Substitutions in a nanobody designed against a transporter associated domain-containing protein

The target was a transporter associated domain-containing protein from Gammaproteobacteria, possibly a single domain of it.

Target sequence: EVEPIRQLSRHTYAVSALTDIEKFNAFFATEFTDEEVDTFGGLVMQAFGHLPQRGEQIEFEQMDVKVTSADNRRLIQLRVTVSDEQLERMESRLVEAEEE

Starting nanobody (VHH), numbered sequentially along the chain: QVQLQESGGGLVAAGGSLRLSCAASGNTFSIFAMGWYRQAPGKERELVASITSSGSTKYADSVKGRFTISRDNAKNTVYLAMASLKPEDTAVYYCAAKRWRLSGGSRRGPDIETYWGQGTQVTVSS

This is the structural model for those sequences.
């Protein structure tokens, strides 16, 4: 597999629904719990309250999430759009990892 | 993929000023956090200044108040304005572009993808 999270533009990412919540959190600087579901797709389905079709969109914890691929049983790929504030949180760690 | 090219280095007297530029090629400059690093002979490379894709800046203590980082996304360029230069600022200055990356098979989670320029020499005479 290539990349479960792939940046499309400054604010926009293609995200595999199978992305582990722990890895999603590490990438996006979020703190979603994985007590009930293990994947980002699972979190998104909980937010919708049903299995959404391609093209449906929801605001989820200050991120816009659009379904870009799904079949009759599951989500496959999502487009996530983040705020400038979230980008700042994500990018602050880039410098800290290289200092020292 | 991005390629970075620094310019603007040279010889300058103590107390003087220089402005470094880093031109990026490629379609994706605006998605990177950018930084200036420097390496003096016999020393490890160190962060000088960084600027996020949204424009927030961070500086090493040794350059605060003297150096200013900025970016121009329309020109795919990041700058380092250096004032009140000291002999201790003598180094090769490198531009870096950074972003988060997550591999499909990685059990370790995301890591940092970094691209480096070739460097430009800054020499500050006493």
């Amino acid at each position: 597999e290539v990349e479960p999270i792939r940046q499309l533009s400054r604010h926009t990412y293609a995200v595999s629904a199978l992305t582990d919540i722990e890895k999603f959190n590490a990438f996006f600087a979020t703190e979603f719990t994985d007590e009930e579901v293990d994947t980002f797709g699972g979190l998104v389905m909980q937010a919708f309250g049903h299995l959404p079709q391609r093209g449906e969109q929801i605001e989820f914890e200050q991120m816009d999430v659009k379904v870009t691929s799904a079949d009759n049983r599951r989500l496959i790929q999502l487009r996530v759009t983040v705020s400038d504030e979230q980008l700042e949180r994500m990018e602050s760690r880039l410098v800290e990892a290289e200092e020292e | 993929q991005v390629q970075l090219q620094e310019s603007g280095g040279g010889l300058v007297a103590a107390g003087g000023s220089l402005r470094l530029s880093c031109a990026a090629s490629g379609n994706t400059f605006s998605i990177f956090a950018m930084g200036w690093y420097r390496q003096a002979p016999g020393k490890e490379r160190e962060l000088v200044a960084s600027i996020t894709s949204s424009g927030s800046t961070k500086y090493a203590d040794s350059v605060k108040g003297r150096f200013t980082i900025s970016r121009d996304n329309a020109k795919n360029t990041v700058y380092l304005a250096m004032a009140s230069l000291k002999p201790e600022d003598t180094a090769v200055y490198y531009c870096a572009a950074k972003r988060w990356r997550l591999s499909g098979g990685s059990r370790r989670g995301p890591d940092i993808e970094t691209y480096w320029g070739q460097g430009t020499q800054v020499t500050v005479s006493s």

All structures and effects were computed rather than measured, with each effect judged by comparing predicted interfaces.

(1) T to H at position 114, in CDR3, was predicted to impair binding severely. The threonine had only grazed target E98, yet with histidine the nanobody could not be placed reliably on the target. So marginal a contact did not explain the loss, although the larger ring may have disturbed the base of the loop. The starting sequence remained the working design.

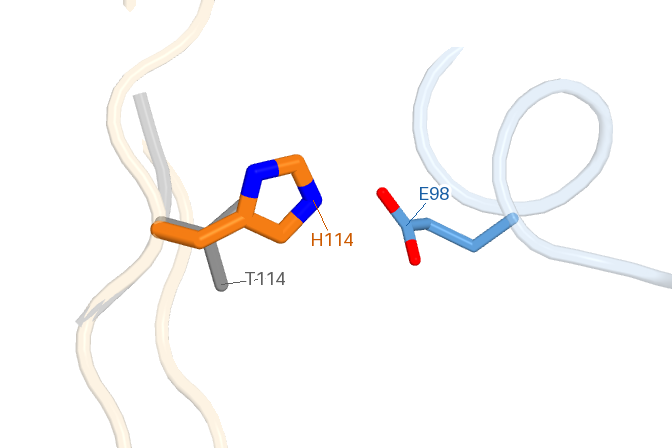
T to H at position 114 near target E98, overlaid on the earlier pose, with the old side chain gray, the new one orange and the target blue. The close-ups each come from a single predicted structure, whose polar contacts are dashed; the text follows the consensus of the predictions, so the two can differ.

(2) R to D at position 99 and R to Y at position 107, both in CDR3, gave much lower predicted affinity. Binder R99 had lightly touched target Q7 and L94, and binder R107 had brushed target K23. The variant had no well-defined binding mode and was dropped. Removing two positive charges and adding a negative one may have suited this acidic target poorly, but the substitutions were not tested separately.

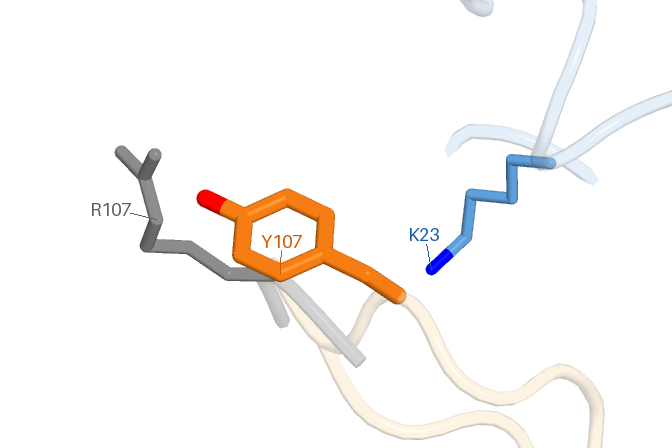
R to Y at position 107, beside target K23.

(3) S to D at position 54, in CDR2, was expected to hurt binding greatly. The serine had formed a hydrogen bond with target E88, and no dependable complex emerged once it was replaced. Aspartate would bring a negative charge close to target E88 and D84, making repulsion a likely cause. Serine was retained.

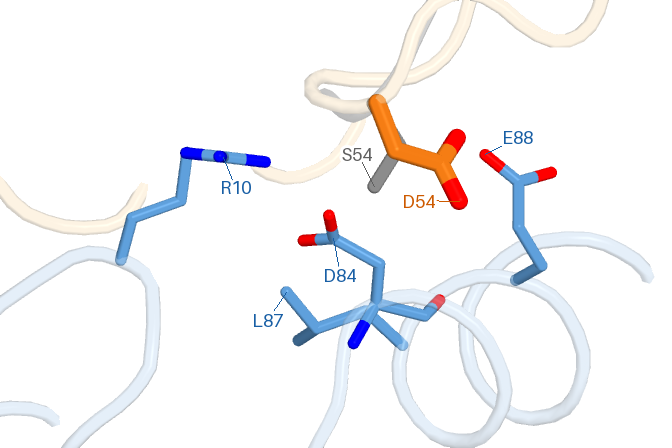
S to D at position 54, overlaid on the earlier pose, with target R10, D84, L87 and E88.

(4) G to L at position 55, in CDR2, lowered predicted affinity. Neither residue made a consistent contact with the target, but neighboring binder S54 lost its hydrogen bond to target E88. Glycine permits backbone angles that leucine disfavors, so the turn may have shifted, although the lost bond was not necessarily the cause. The working design was unchanged.

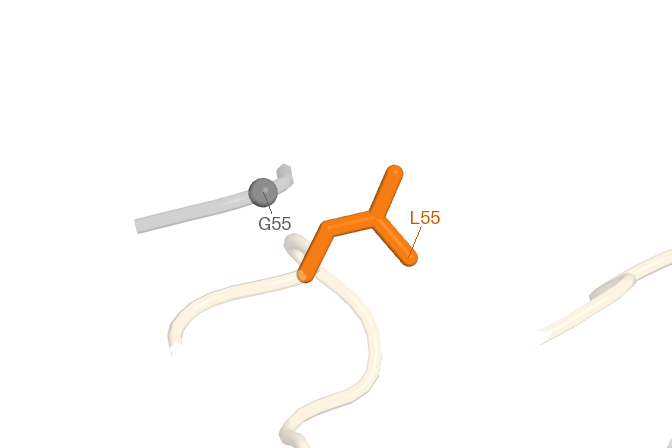
G to L at position 55, with no target residue near enough to be drawn.

(5) S to T at position 56 in CDR2, combined with I to P at position 112 in CDR3, was predicted to weaken binding sharply. The serine had hydrogen-bonded to target E88, and the isoleucine had rested against target L94. The variant's placement was uncertain, and it was discarded. Threonine keeps a hydroxyl but adds a branch, while proline shrinks the hydrophobic side chain and restricts the backbone. Either could have been responsible.

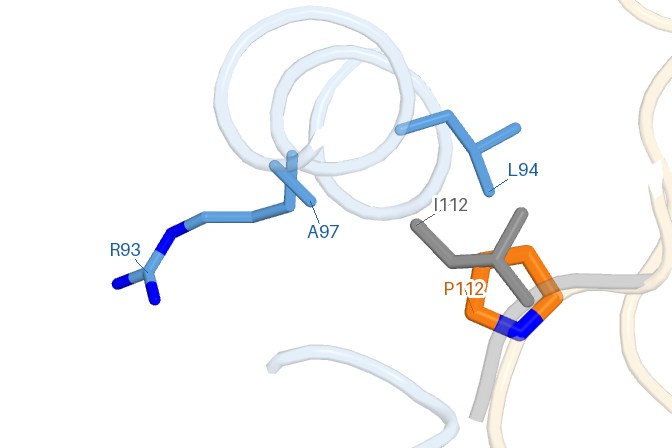
I to P at position 112, overlaid on the earlier pose, with target R93, L94 and A97.

(6) With S to R at position 56 alone, predicted affinity was far lower. Arginine might in principle have turned the serine's hydrogen bond with target E88 into a salt bridge, but no reliable interface was modelled. The position may need a small, unbranched donor more than a complementary charge, a reading also compatible with variant 5. Serine stayed.

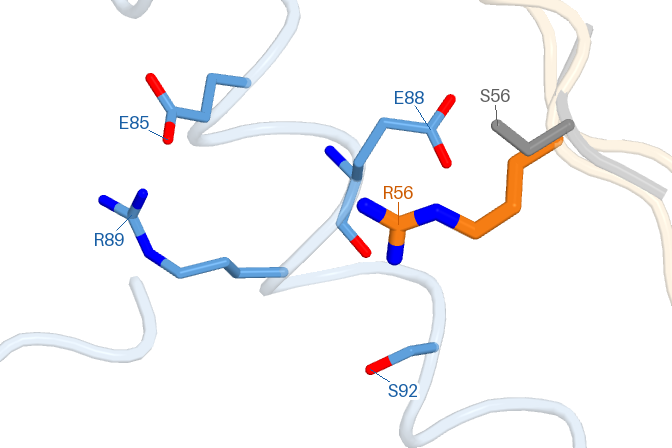
S to R at position 56, overlaid on the earlier pose, with target E85, E88, R89 and S92.

(7) G to A at position 104, in CDR3, was predicted to improve binding. Alanine preserved the glycine's backbone-to-backbone hydrogen bond with target V2 and added packing against target V2 and P4. The methyl group may have supplied a little nonpolar surface or steadied the loop beside the target's N-terminal segment. Binder S54 lost its hydrogen bond to target E88, as in variant 4, suggesting that this bond was dispensable. The variant became the working design.

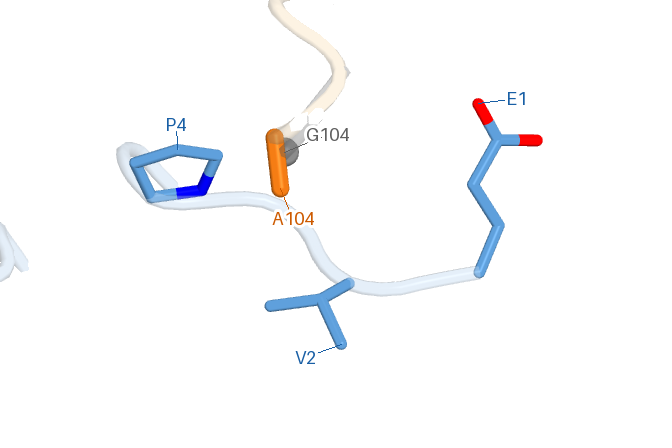
G to A at position 104, with target E1, V2 and P4.

(8) S to I at position 53 in CDR2, with S to Y at position 103 in CDR3, was expected to hurt binding badly. Binder S53 had lain against target R10 and hydrogen-bonded to target E91 through both backbone and side chain, while binder S103 had bonded to target E1. No trustworthy arrangement was found for the variant. Loss of the hydroxyl at 53 or added bulk at either site could account for this, and both serines were kept.

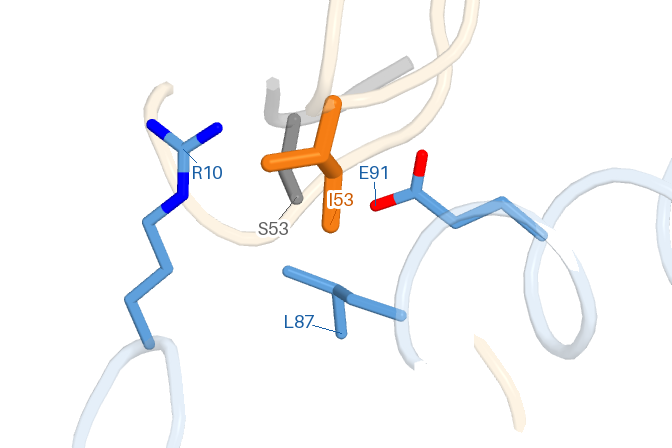
S to I at position 53, with target R10, L87 and E91.

(9) L to R at position 102, in CDR3, caused a large fall in predicted affinity. The leucine had nestled among target P4, I5, K23 and F27, whereas the arginine variant had no clear docking position. This patch is largely nonpolar, and its lysine is positive, so a charged guanidinium group was probably a poor match on both grounds. The substitution was not adopted.

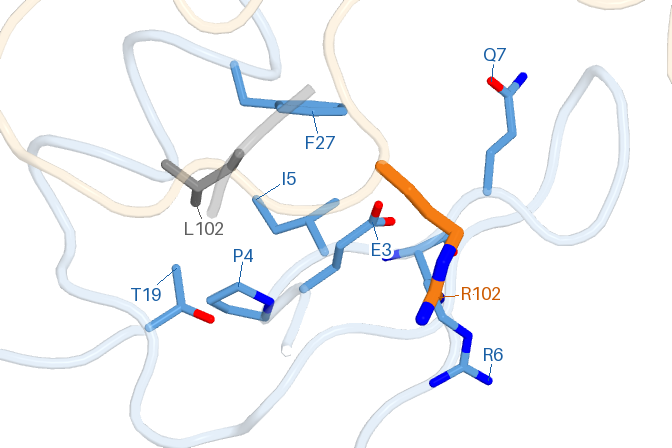
L to R at position 102, overlaid on the earlier pose, with target residues including P4, I5, T19 and F27.

(10) I to T at position 31 in CDR1, together with S to A at position 50 in CDR2, was expected to help binding. In the working design the isoleucine had contacted target Q7, and the threonine reached both Q7 and S9. Position 50 lay against target V95 before and after. Threonine plausibly suited its polar neighbors and alanine the nonpolar valine, though neither could be credited alone. The gain came despite loss of the salt bridge from binder R101 to target E3 and of the contact between binder A104 and target P4. Both substitutions were carried forward.

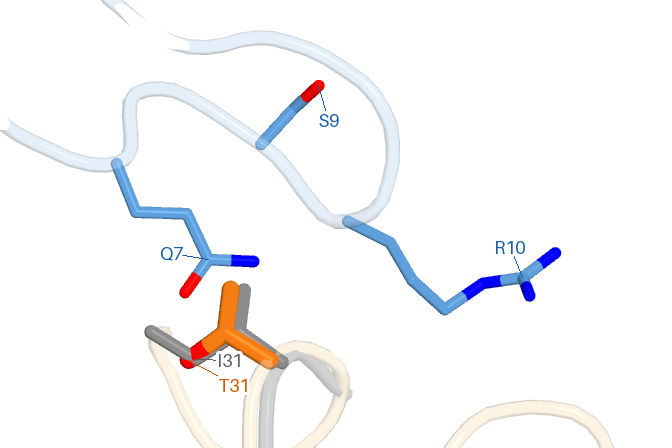
I to T at position 31, with target Q7, S9 and R10.

(11) After T to E at position 31 and S to T at position 54, predicted affinity was higher. Glutamate kept the CDR1 contacts with target Q7 and S9. Binder S54 had by then been hydrogen-bonding to target R10, whereas threonine bonded to target E88 and fitted against D84, L87 and E88 on the target helix. Binder S53 also gained a backbone hydrogen bond to target R10, and binder K58 came into contact with target V95. An added methyl with the hydroxyl preserved may have seated CDR2 more snugly, but the two effects were not separated. Both substitutions entered the working design.

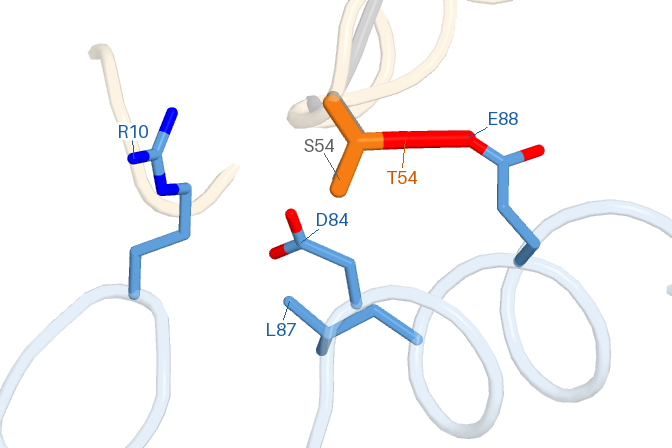
S to T at position 54, with target R10, D84, L87 and E88.

(12) T to M at position 54 in CDR2 and S to Q at position 106 in CDR3 were predicted to impair binding heavily. The threonine had provided helix packing and a hydrogen bond to target E88, and the serine had made a backbone hydrogen bond to target K23. The new contacts could not be assigned with confidence. Methionine is longer and lacks a hydroxyl, which offered one explanation, but glutamine may also have altered CDR3. Neither was kept.

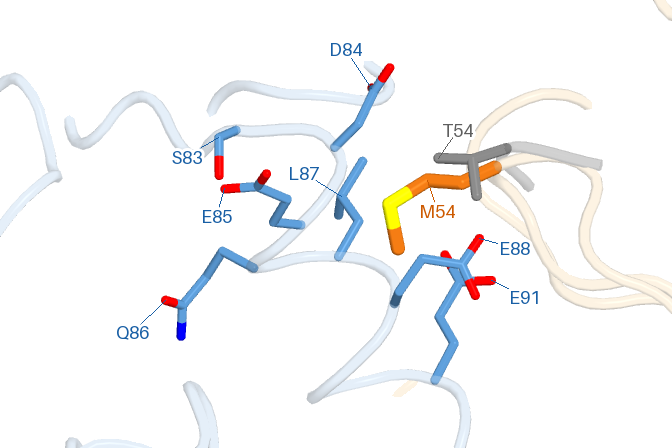
T to M at position 54, overlaid on the earlier pose, with target residues including D84, L87, E88 and E91.

(13) For K to H at position 58 in CDR2, paired with R to S at position 99 in CDR3, predicted affinity was much lower. The lysine had leaned on target V95 and formed a salt bridge with target E99, while the arginine had only skimmed target Q7 and L94. The variant lacked a reliable pose and was set aside. A shorter, mostly neutral histidine would be unlikely to maintain the salt bridge, although loss of the arginine could have mattered as much.

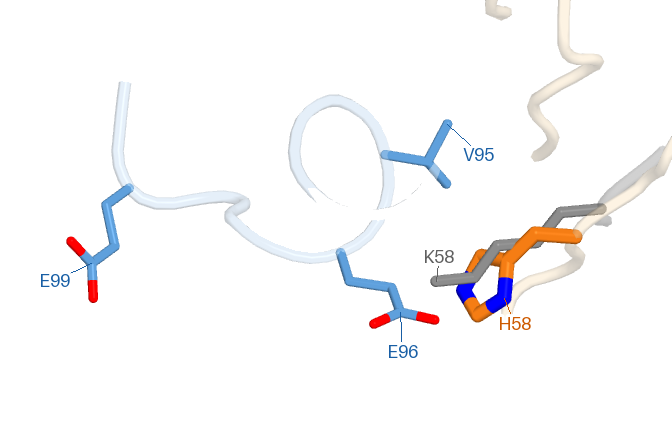
K to H at position 58, with target V95, E96 and E99.

(14) K to T at position 58, with A back to G at position 104, was expected to hurt binding severely. This removed the lysine that engaged target V95 and E99, along with the alanine, which at this stage touched target E1. The modelled complex was too uncertain to interpret. Glycine had been less favorable in the comparison of variant 7 but had supported a defined interface, so loss of the lysine probably contributed. The working design stood.

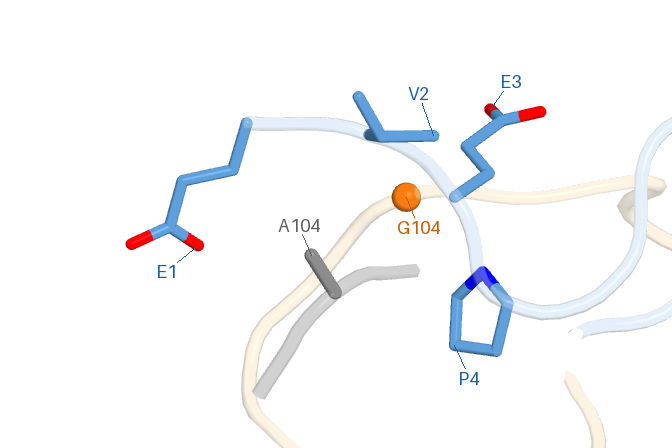
A to G at position 104, overlaid on the earlier pose, with target E1, V2, E3 and P4.

(15) R to Y at position 99 and L to Y at position 102, both in CDR3, reduced predicted affinity steeply. The arginine's contacts had been slight, but the leucine had occupied the patch formed by target P4, I5, K23 and F27. With the tyrosines, no convincing interface was obtained, and the pair was rejected. Like arginine in variant 9, tyrosine may have been too large and polar for position 102, though the change at 99 confounded this reading.

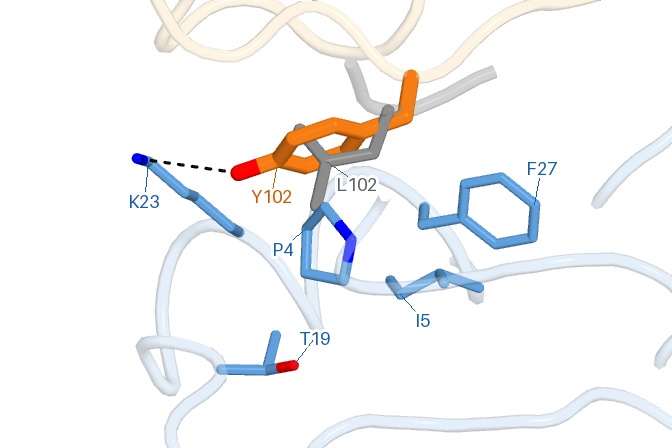
L to Y at position 102, with target P4, I5, T19, K23 and F27.

(16) S to N at position 53, in CDR2, was predicted to impair binding greatly. The serine had sat against target R10, made backbone hydrogen bonds with target R10 and E91, and bonded to E91 through its hydroxyl. The asparagine variant could not be positioned reliably and was not kept. Polarity alone was apparently insufficient, and a need for serine's small size would also fit variant 8.

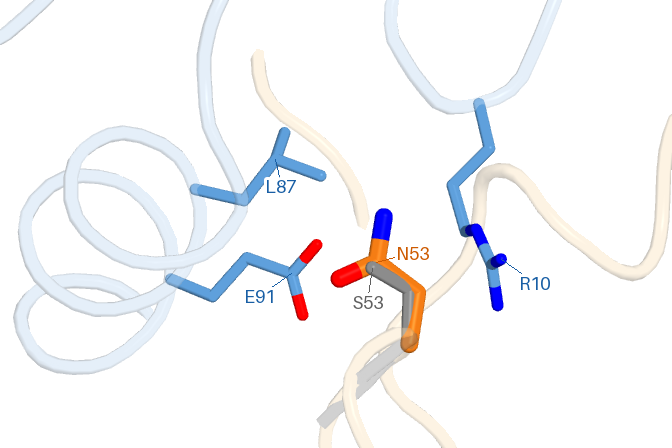
S to N at position 53, overlaid on the earlier pose, with target R10, L87 and E91.

The best design overall was variant 11. It differed from the start by I to E at position 31, S to A at position 50, S to T at position 54 and G to A at position 104. Its interface was modelled with confidence, and its predicted binding was far better than that of the starting nanobody.

Final sequence: QVQLQESGGGLVAAGGSLRLSCAASGNTFSEFAMGWYRQAPGKERELVAAITSTGSTKYADSVKGRFTISRDNAKNTVYLAMASLKPEDTAVYYCAAKRWRLSAGSRRGPDIETYWGQGTQVTVSS

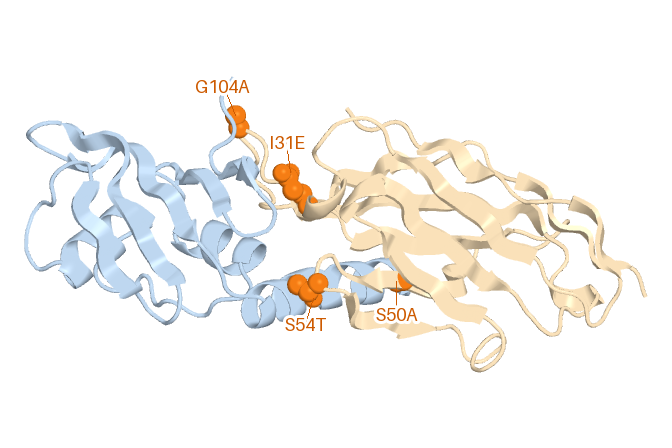
The whole final complex, with the target pale blue, the binder pale orange and the side chains that differ from the start as orange spheres.

Against this target, the predictions favored a CDR2 with small hydroxyl side chains facing the acidic helix. Binder T52, T54 and S56 hydrogen-bonded to target E88, and binder S53 engaged target R10 and E91. Serine was preferred at 53 and 56, and glycine at 55, while the best design had threonine at 54. Further along the helix, binder A50 and K58 met target V95, with the long, positive lysine also reaching target E99. In CDR1, polar residues at 31, facing target Q7 and S9, featured in improved variants, though never as lone substitutions.

CDR3 supplied most of the hydrophobic contact. The predictions favored leucine at 102, against target P4, I5, K23 and F27, and alanine at 104, beside the target's N-terminus. Binder W100 covered target F27, M90, R93 and L94, binder P110 met target A26 and F27, and binder K98 paired with target E98, although none of these three was varied. Binder I112 added contact with target L94, and binder S106 a backbone hydrogen bond to target K23.

The predictions argued against a negative charge at binder position 54, larger side chains at 53, 55 and 56, and a charged replacement for L102. Every variant that removed binder K58 or R99 also had much lower predicted affinity, although each carried a second substitution. Finally, they favored keeping threonine over histidine at 114, where having little contact with the target did not make the residue safe to replace.